# Side-chain replacements in a minibinder for shikimate kinase

The target was shikimate kinase from Corynebacterium glutamicum, an enzyme of the pathway that leads to aromatic amino acids.

Target sequence: MLLPIVVLVGLPGAGKSTIGRRLARALNTELVDSDELIERATGKACGAVFSELGEPAFRELEAIHVAEALKSSGVVSLGGGSVLTESTRELLKGQDVVWIDVPVEEGIRRTANERSRPVLQAADPAEHYRNLVKVRTPLYEEVATYRLRTNNRSPQQVVAAVLHHLEID

Starting minibinder, 78 residues: GEEERRRVVGMLQDLAAVAEERGDPNLTAIVKFFIGQVAAGKPPPEDVVESMRLLFAKKSPEAARIFERLKRKHLGNQ

Predicted complex (target, then binder):
Amino acid sequence: MLLPIVVLVGLPGAGKSTIGRRLARALNTELVDSDELIERATGKACGAVFSELGEPAFRELEAIHVAEALKSSGVVSLGGGSVLTESTRELLKGQDVVWIDVPVEEGIRRTANERSRPVLQAADPAEHYRNLVKVRTPLYEEVATYRLRTNNRSPQQVVAAVLHHLEID
Amino acid sequence: GEEERRRVVGMLQDLAAVAEERGDPNLTAIVKFFIGQVAAGKPPPEDVVESMRLLFAKKSPEAARIFERLKRKHLGNQ
Repeated sequence: MLLPIVVLVGLPGAGKSTIGRRLARALNTELVDSDELIERATGKACGAVFSELGEPAFRELEAIHVAEALKSSGVVSLGGGSVLTESTRELLKGQDVVWIDVPVEEGIRRTANERSRPVLQAADPAEHYRNLVKVRTPLYEEVATYRLRTNNRSPQQVVAAVLHHLEID
Repeated sequence: GEEERRRVVGMLQDLAAVAEERGDPNLTAIVKFFIGQVAAGKPPPEDVVESMRLLFAKKSPEAARIFERLKRKHLGNQ
């Protein structure tokens, strides 16, 4: 049975896509991103899909693509809200799950200009982001085998820390 | 192709029947979304629709029975 080398979770602004691409390149393997799978299947940006379906239906559709992504033997990046789904948390048991944990204020700054997710375009984006942190932190703690606090590390430094965790020279 | 499009439409119709019979608002929303995509000339991949069927059948014995009934009906019409 094939398992991902590593699964990346974390809030919007954590840099999962950038870190995932670099990791996949360093490991000479593929990156599978569940949000990109949704976008391929629907022909629409995830934010548009979310707005059209509403969150409960979106989470059901998302769970399908997360399950598909987790069949990969490469690097897997999961959408930030995917951990809200219990069946997804069940699938993550026994996987090597790295939580890319960005400082709250850094996450707010990185997502300030994000156009693709209506949730991040709320009337008070900073307050909304802080609520995401409050709600989702326990879920990331539940699934993660390694919590990587990024602080002000560069993407290269974050990739190096993940590789060190995986014991890959 | 036109044959794959017809298969996808048939699968979405089966999902619609299950959504209606069970009153499942999430499946209803998803099916409505994809029917709209088909009408716009952008049908979803067949494997995505099949994955949806399998998910909802796994979550609900009633949905599974409805899908099996529809499967037998379709095979009997071949």

The site was a mostly helical surface spanning target residues Arg40 to Glu68, with Ser87 nearby. It faced helices 2 and 3 of the binder.

All structures and outcomes here were predicted by computation, and binding was never measured. Each candidate carried one or more replacements in the binder and was compared with the reference, the best design up to that point.

## 1. Phe33Glu

Phe33Glu, in helix 2, made the modelled interaction much weaker. The phenyl ring had lain against target Thr42, Lys44, Val49, Glu52 and Leu53. Glutamate kept the Leu53 contact and formed a salt bridge with Lys44, but sat near the like-charged Glu52. The binder shifted and lost contacts elsewhere, suggesting that an ion pair was a poor substitute for broad nonpolar packing.

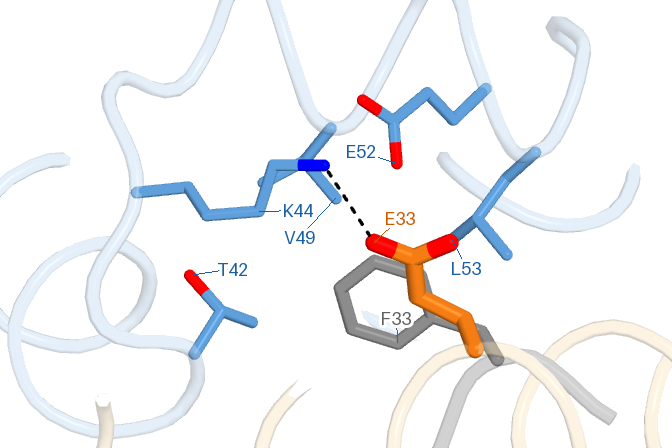
Phe33Glu beside target Thr42, Lys44, Val49, Glu52 and Leu53, with the old side chain gray, the new one orange and target residues blue. Dashes in these pictures mark polar contacts in a single prediction; the text follows the consensus of the predictions, so the two can differ.

## 2. Phe56Arg

Phe56Arg, in helix 3, was predicted to be severely damaging. Phenylalanine had rested against target Glu60. Arginine might in principle pair with that acid, but the binder could no longer be placed reliably, perhaps because the ring had also supported its fold.

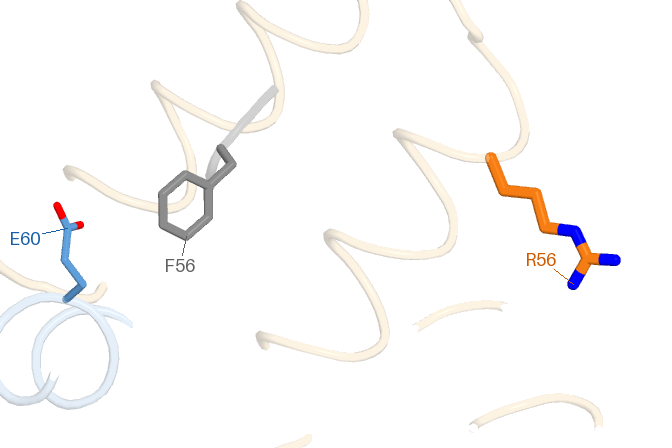
Phe56Arg near target Glu60, overlaid on the earlier design's pose.

## 3. Ser51Gly

With Ser51Gly, predicted affinity was far lower. The serine had only grazed target Ile64, yet the candidate had no dependable binding position. So small a contact hardly explained this; glycine's flexibility may have destabilized helix 3.

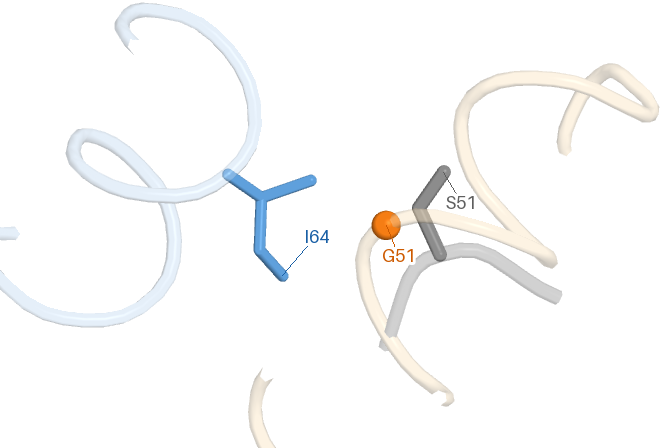
Ser51Gly near target Ile64.

## 4. Ser51Met/Lys59Arg

Ser51Met/Lys59Arg ranked higher and became the reference. Methionine reached the hydrophobic target Leu61, while arginine preserved the salt bridge to target Glu60. Binder Gln37 gained contact with target Lys44, although binder Asn26, Pro45 and Met52 each lost some packing. The new nonpolar contact may have helped, but neither replacement was tested alone.

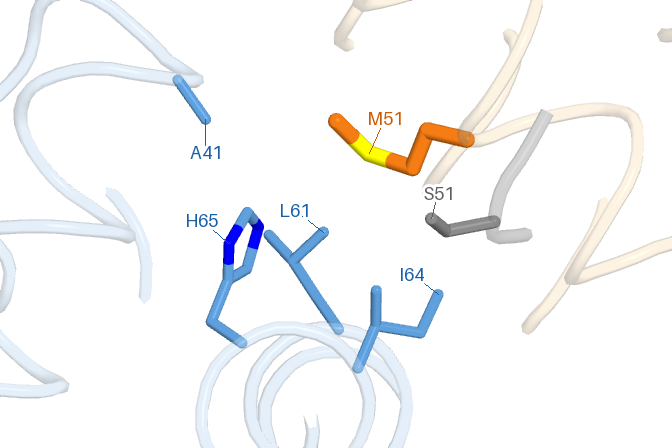
Ser51Met among target Ala41, Leu61, Ile64 and His65.

## 5. Ser60Gly

Ser60Gly left predicted affinity essentially unchanged and was not kept. Neither residue made lasting contact with the target from this binder loop, where glycine is usually easier to accommodate than within a helix.

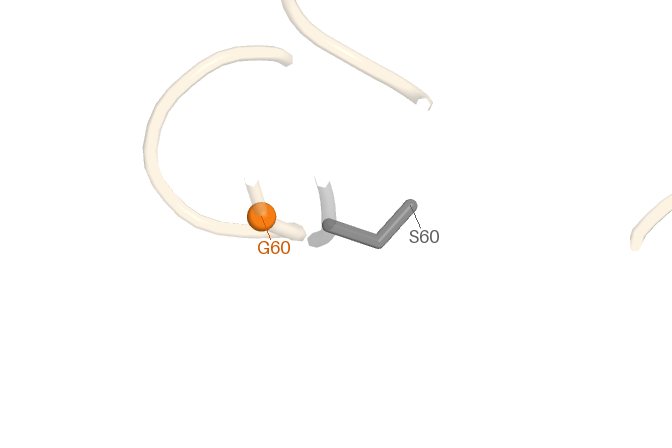
Ser60Gly, with no target residue close enough to draw.

## 6. Gln37Ala/Lys58Arg

Gln37Ala/Lys58Arg was predicted to be tolerated, and the reference stood. In helix 2, alanine gave up the hydrogen bond to the backbone of target Thr42 and the contact with Lys44. In helix 3, lysine had brushed target Ser87, whereas arginine leaned on Ile64. A loss and a gain may have cancelled, or both may have mattered little.

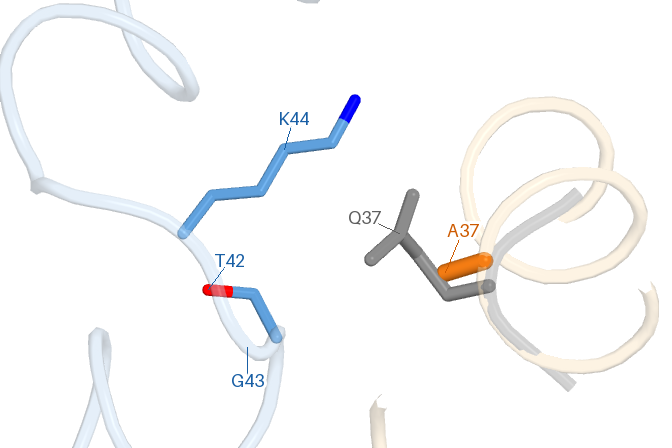
Gln37Ala beside target Thr42, Gly43 and Lys44.

## 7. Gly1Ser

Gly1Ser ranked level with the reference and was set aside. The binder's first residue did not engage the target in either form.

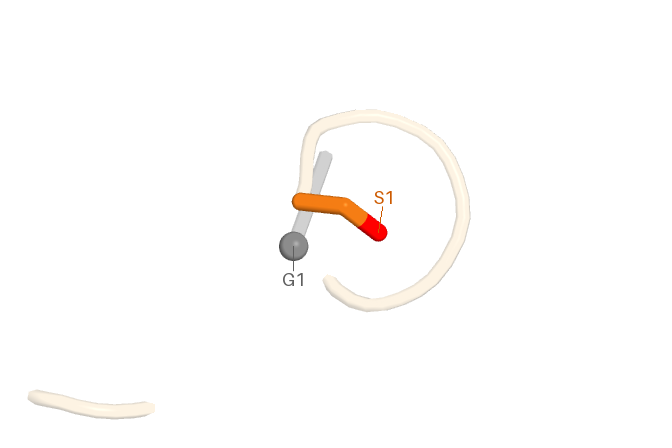
Gly1Ser, with no target residue within drawing range.

## 8. Arg59His

The modelled interaction was about as strong with Arg59His, which was not adopted. Histidine exchanged the salt bridge to target Glu60 for a hydrogen bond, so a full positive charge seemed dispensable. Binder Asn26 and Ile30 gained packing, while binder Asp24 came near the like charge of Glu60.

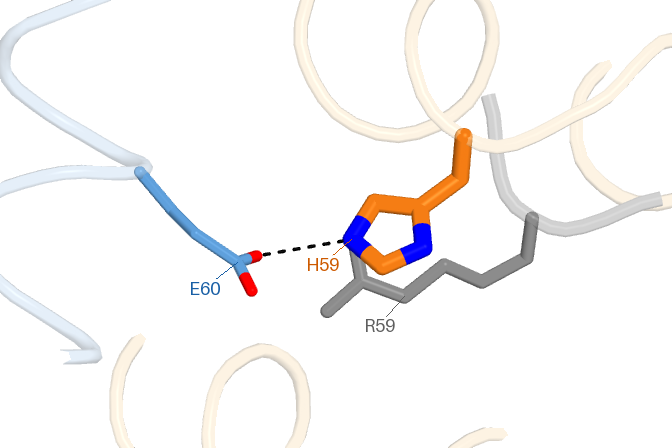
Arg59His facing target Glu60.

## 9. Phe34Trp/Arg59Asn

Phe34Trp/Arg59Asn was expected to reduce affinity sharply. Binder Phe34 had fitted against target Thr42 and Leu61, and Arg59 had paired with target Glu60. No trustworthy arrangement emerged for the candidate. Tryptophan may have been too bulky or asparagine too short, but their effects could not be separated.

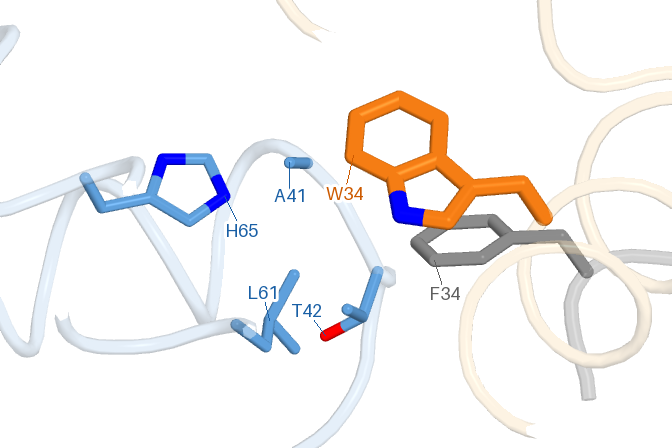
Phe34Trp among target Ala41, Thr42, Leu61 and His65.

## 10. Ile30Leu/Phe33Tyr

Ile30Leu/Phe33Tyr, both in helix 2, ranked far lower. Leucine retained isoleucine's contacts with target Leu53 and Ala57. Tyrosine hydrogen-bonded to target Glu52 but lost Lys44 and Val49, and binder Gln37 lost its hold on target Thr42 and Lys44. The hydroxyl may have displaced the ring, though leucine's different branching could also have contributed.

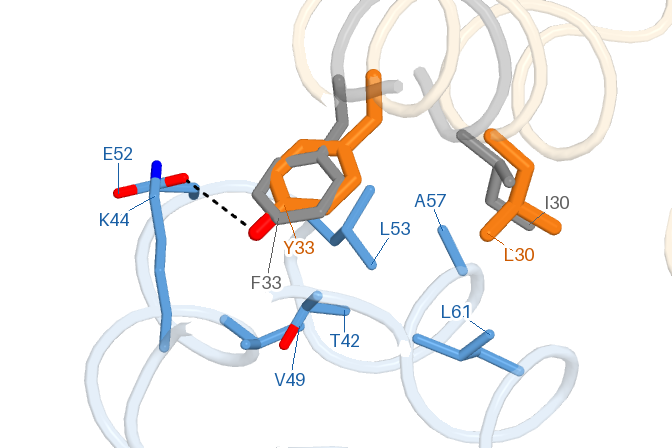
Ile30Leu/Phe33Tyr against target Thr42, Lys44, Val49, Glu52, Leu53, Ala57 and Leu61.

## 11. Lys58Tyr

Predicted affinity was lower with Lys58Tyr. Where lysine had skimmed target Ser87, the ring settled on target Ile64 and Ala67, but binder Phe34 lost contact with target Leu61. Added packing at one end of the interface may have cost a better fit at the other.

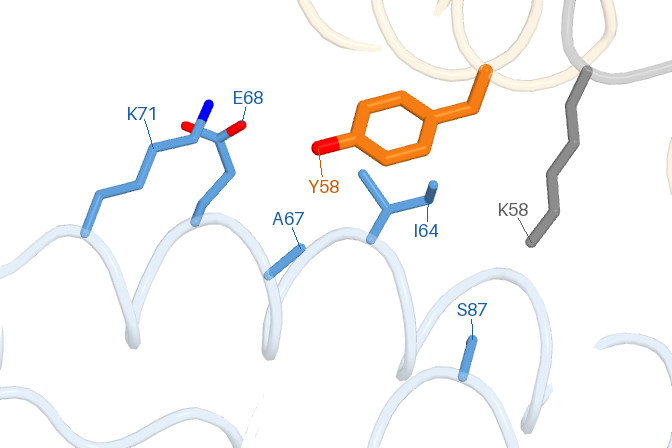
Lys58Tyr near target Ile64, Ala67, Glu68, Lys71 and Ser87.

## 12. Asn26Met/Phe33Val

Asn26Met/Phe33Val greatly weakened the modelled interaction, leaving the binder's placement uncertain. In helix 2, Asn26 had touched target Pro56 and Ala57 and hydrogen-bonded to Glu60. Methionine cannot donate that bond, and valine is much smaller than the ring that had covered target Val49 and Leu53. Either loss could have been responsible.

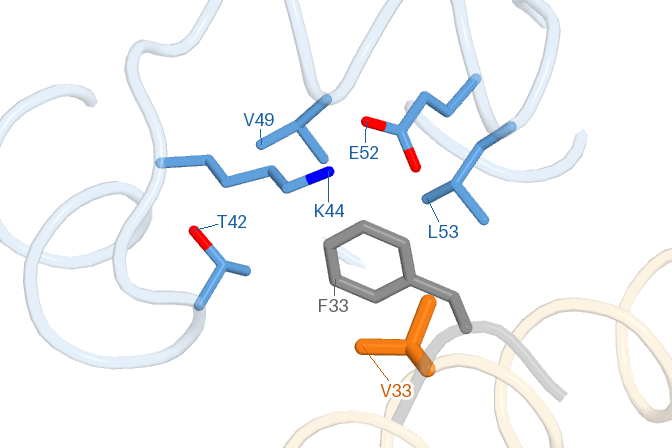
Phe33Val overlaid on the earlier design's pose, beside target Thr42, Lys44, Val49, Glu52 and Leu53.

## 13. Phe33Leu/Lys58Asn

Phe33Leu/Lys58Asn was predicted to be highly damaging, and no convincing complex was obtained. Leucine kept position 33 hydrophobic but lacked the ring's broad face. Asparagine, which favors helices less than lysine does, replaced a side chain that had only just reached target Ser87. Earlier results made position 33 the likelier cause, without proving it.

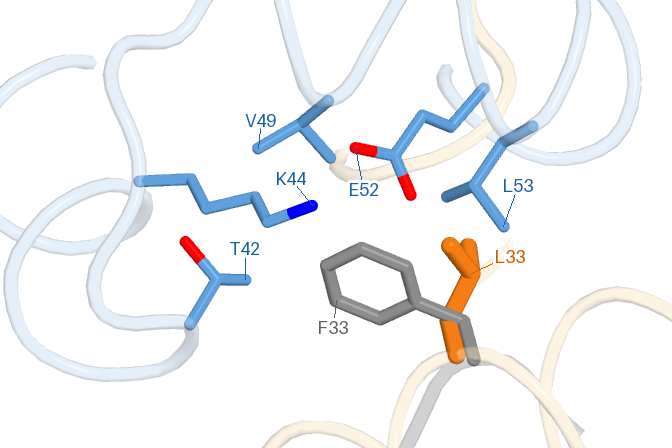
Phe33Leu overlaid on the earlier design's pose, beside target Thr42, Lys44, Val49, Glu52 and Leu53.

## 14. Met51Thr

Met51Thr was expected to enhance affinity and became the reference. Methionine's firm contact with target Leu61 gave way to light touches on Ala41, Leu61 and His65. Binder Leu54 now met target Ile64, and binder Asn26 regained packing against target Glu60, although binder Asp24 also approached that acid. The compact threonine may have let helix 3 seat better.

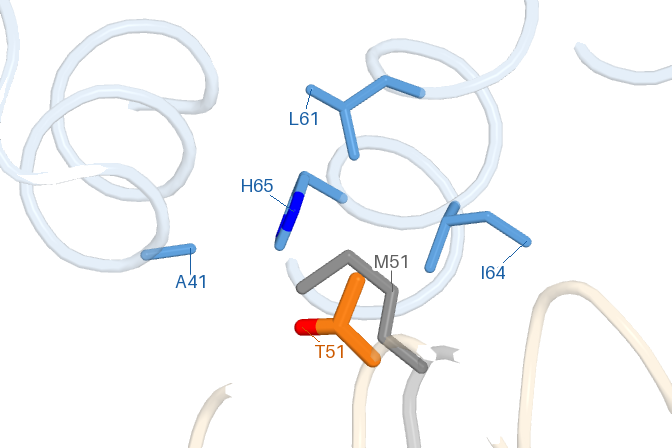
Met51Thr among target Ala41, Leu61, Ile64 and His65.

## 15. Asn26Ser/Ala29Gly

Asn26Ser/Ala29Gly ranked lower. Serine kept the contact with target Ala57 but lost Pro56 and the hydrogen bond to Glu60. Alanine had lightly touched target Leu53 and Ala57, and glycine reached only Leu53. Both replacements thinned the contact surface of helix 2, and glycine may also have loosened it.

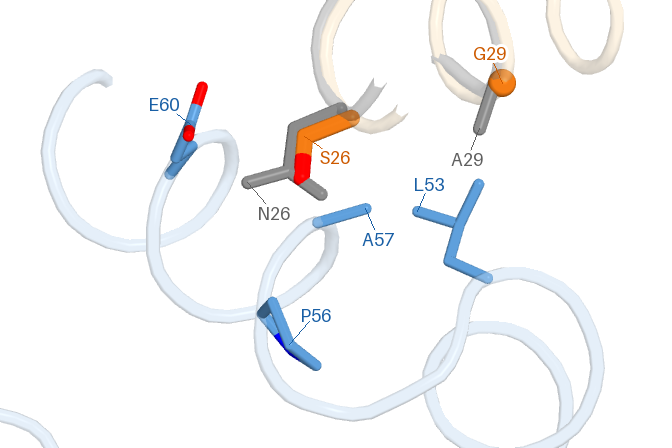
Asn26Ser/Ala29Gly opposite target Leu53, Pro56, Ala57 and Glu60.

## 16. Pro45Leu/Arg59Lys

The modelled interaction got stronger with Pro45Leu/Arg59Lys, and both replacements were carried forward. Neither proline nor leucine at position 45 held a persistent target contact, and the restored lysine kept the salt bridge to target Glu60. Binder Leu54 gained contact with target Glu68. A subtle adjustment of helix 3 was possible, but the contacts did not single out either replacement.

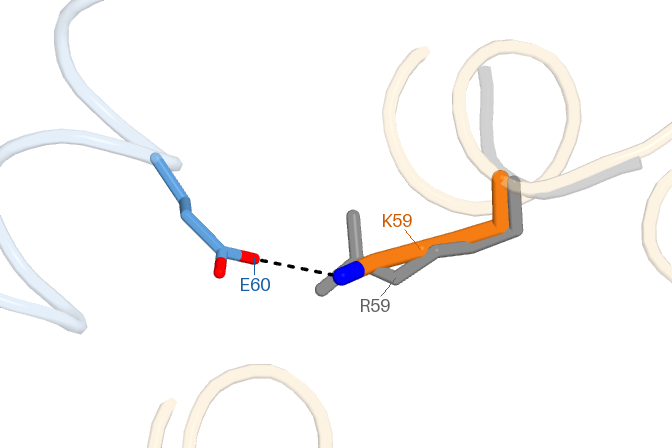
Arg59Lys facing target Glu60.

## The final design and what the target favors

Candidate 16 was the best overall. It ranked far higher than the starting design and had a confidently predicted interface, yet differed only by Pro45Leu and Ser51Thr.

Final sequence: GEEERRRVVGMLQDLAAVAEERGDPNLTAIVKFFIGQVAAGKPPLEDVVETMRLLFAKKSPEAARIFERLKRKHLGNQ

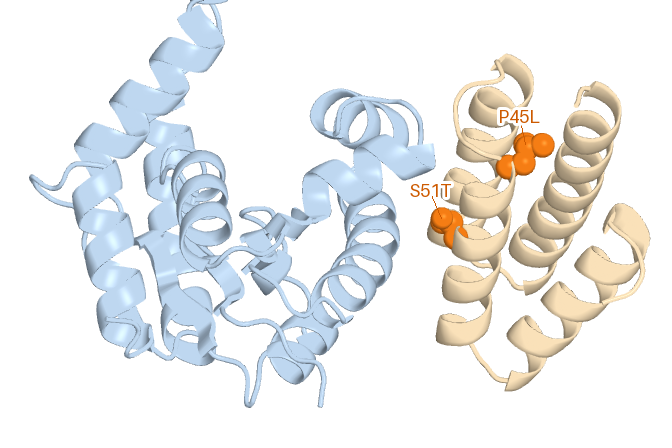
The final complex, with the target pale blue, the binder pale orange and side chains that differ from the start as orange spheres.

The predictions favored a nonpolar center, with binder Phe33 over target Val49 and Leu53, flanked by binder Ile30 and Phe34 reaching target Leu61. Every candidate that replaced Phe33 ranked far lower, although only glutamate was tested alone. In helix 3, binder Leu54 and Leu55 covered target Ile64, and compact threonine was preferred to methionine at position 51.

At target Glu60, the predictions favored polar partners: binder Asn26 and, at position 59, lysine, arginine or histidine. Binder Gln37 added a hydrogen bond to the target backbone that appeared less essential. The predictions argued against glutamate at 33, arginine in place of Phe56, glycine at 51 and tyrosine at 58, and more generally against new contacts gained at the expense of the central packing.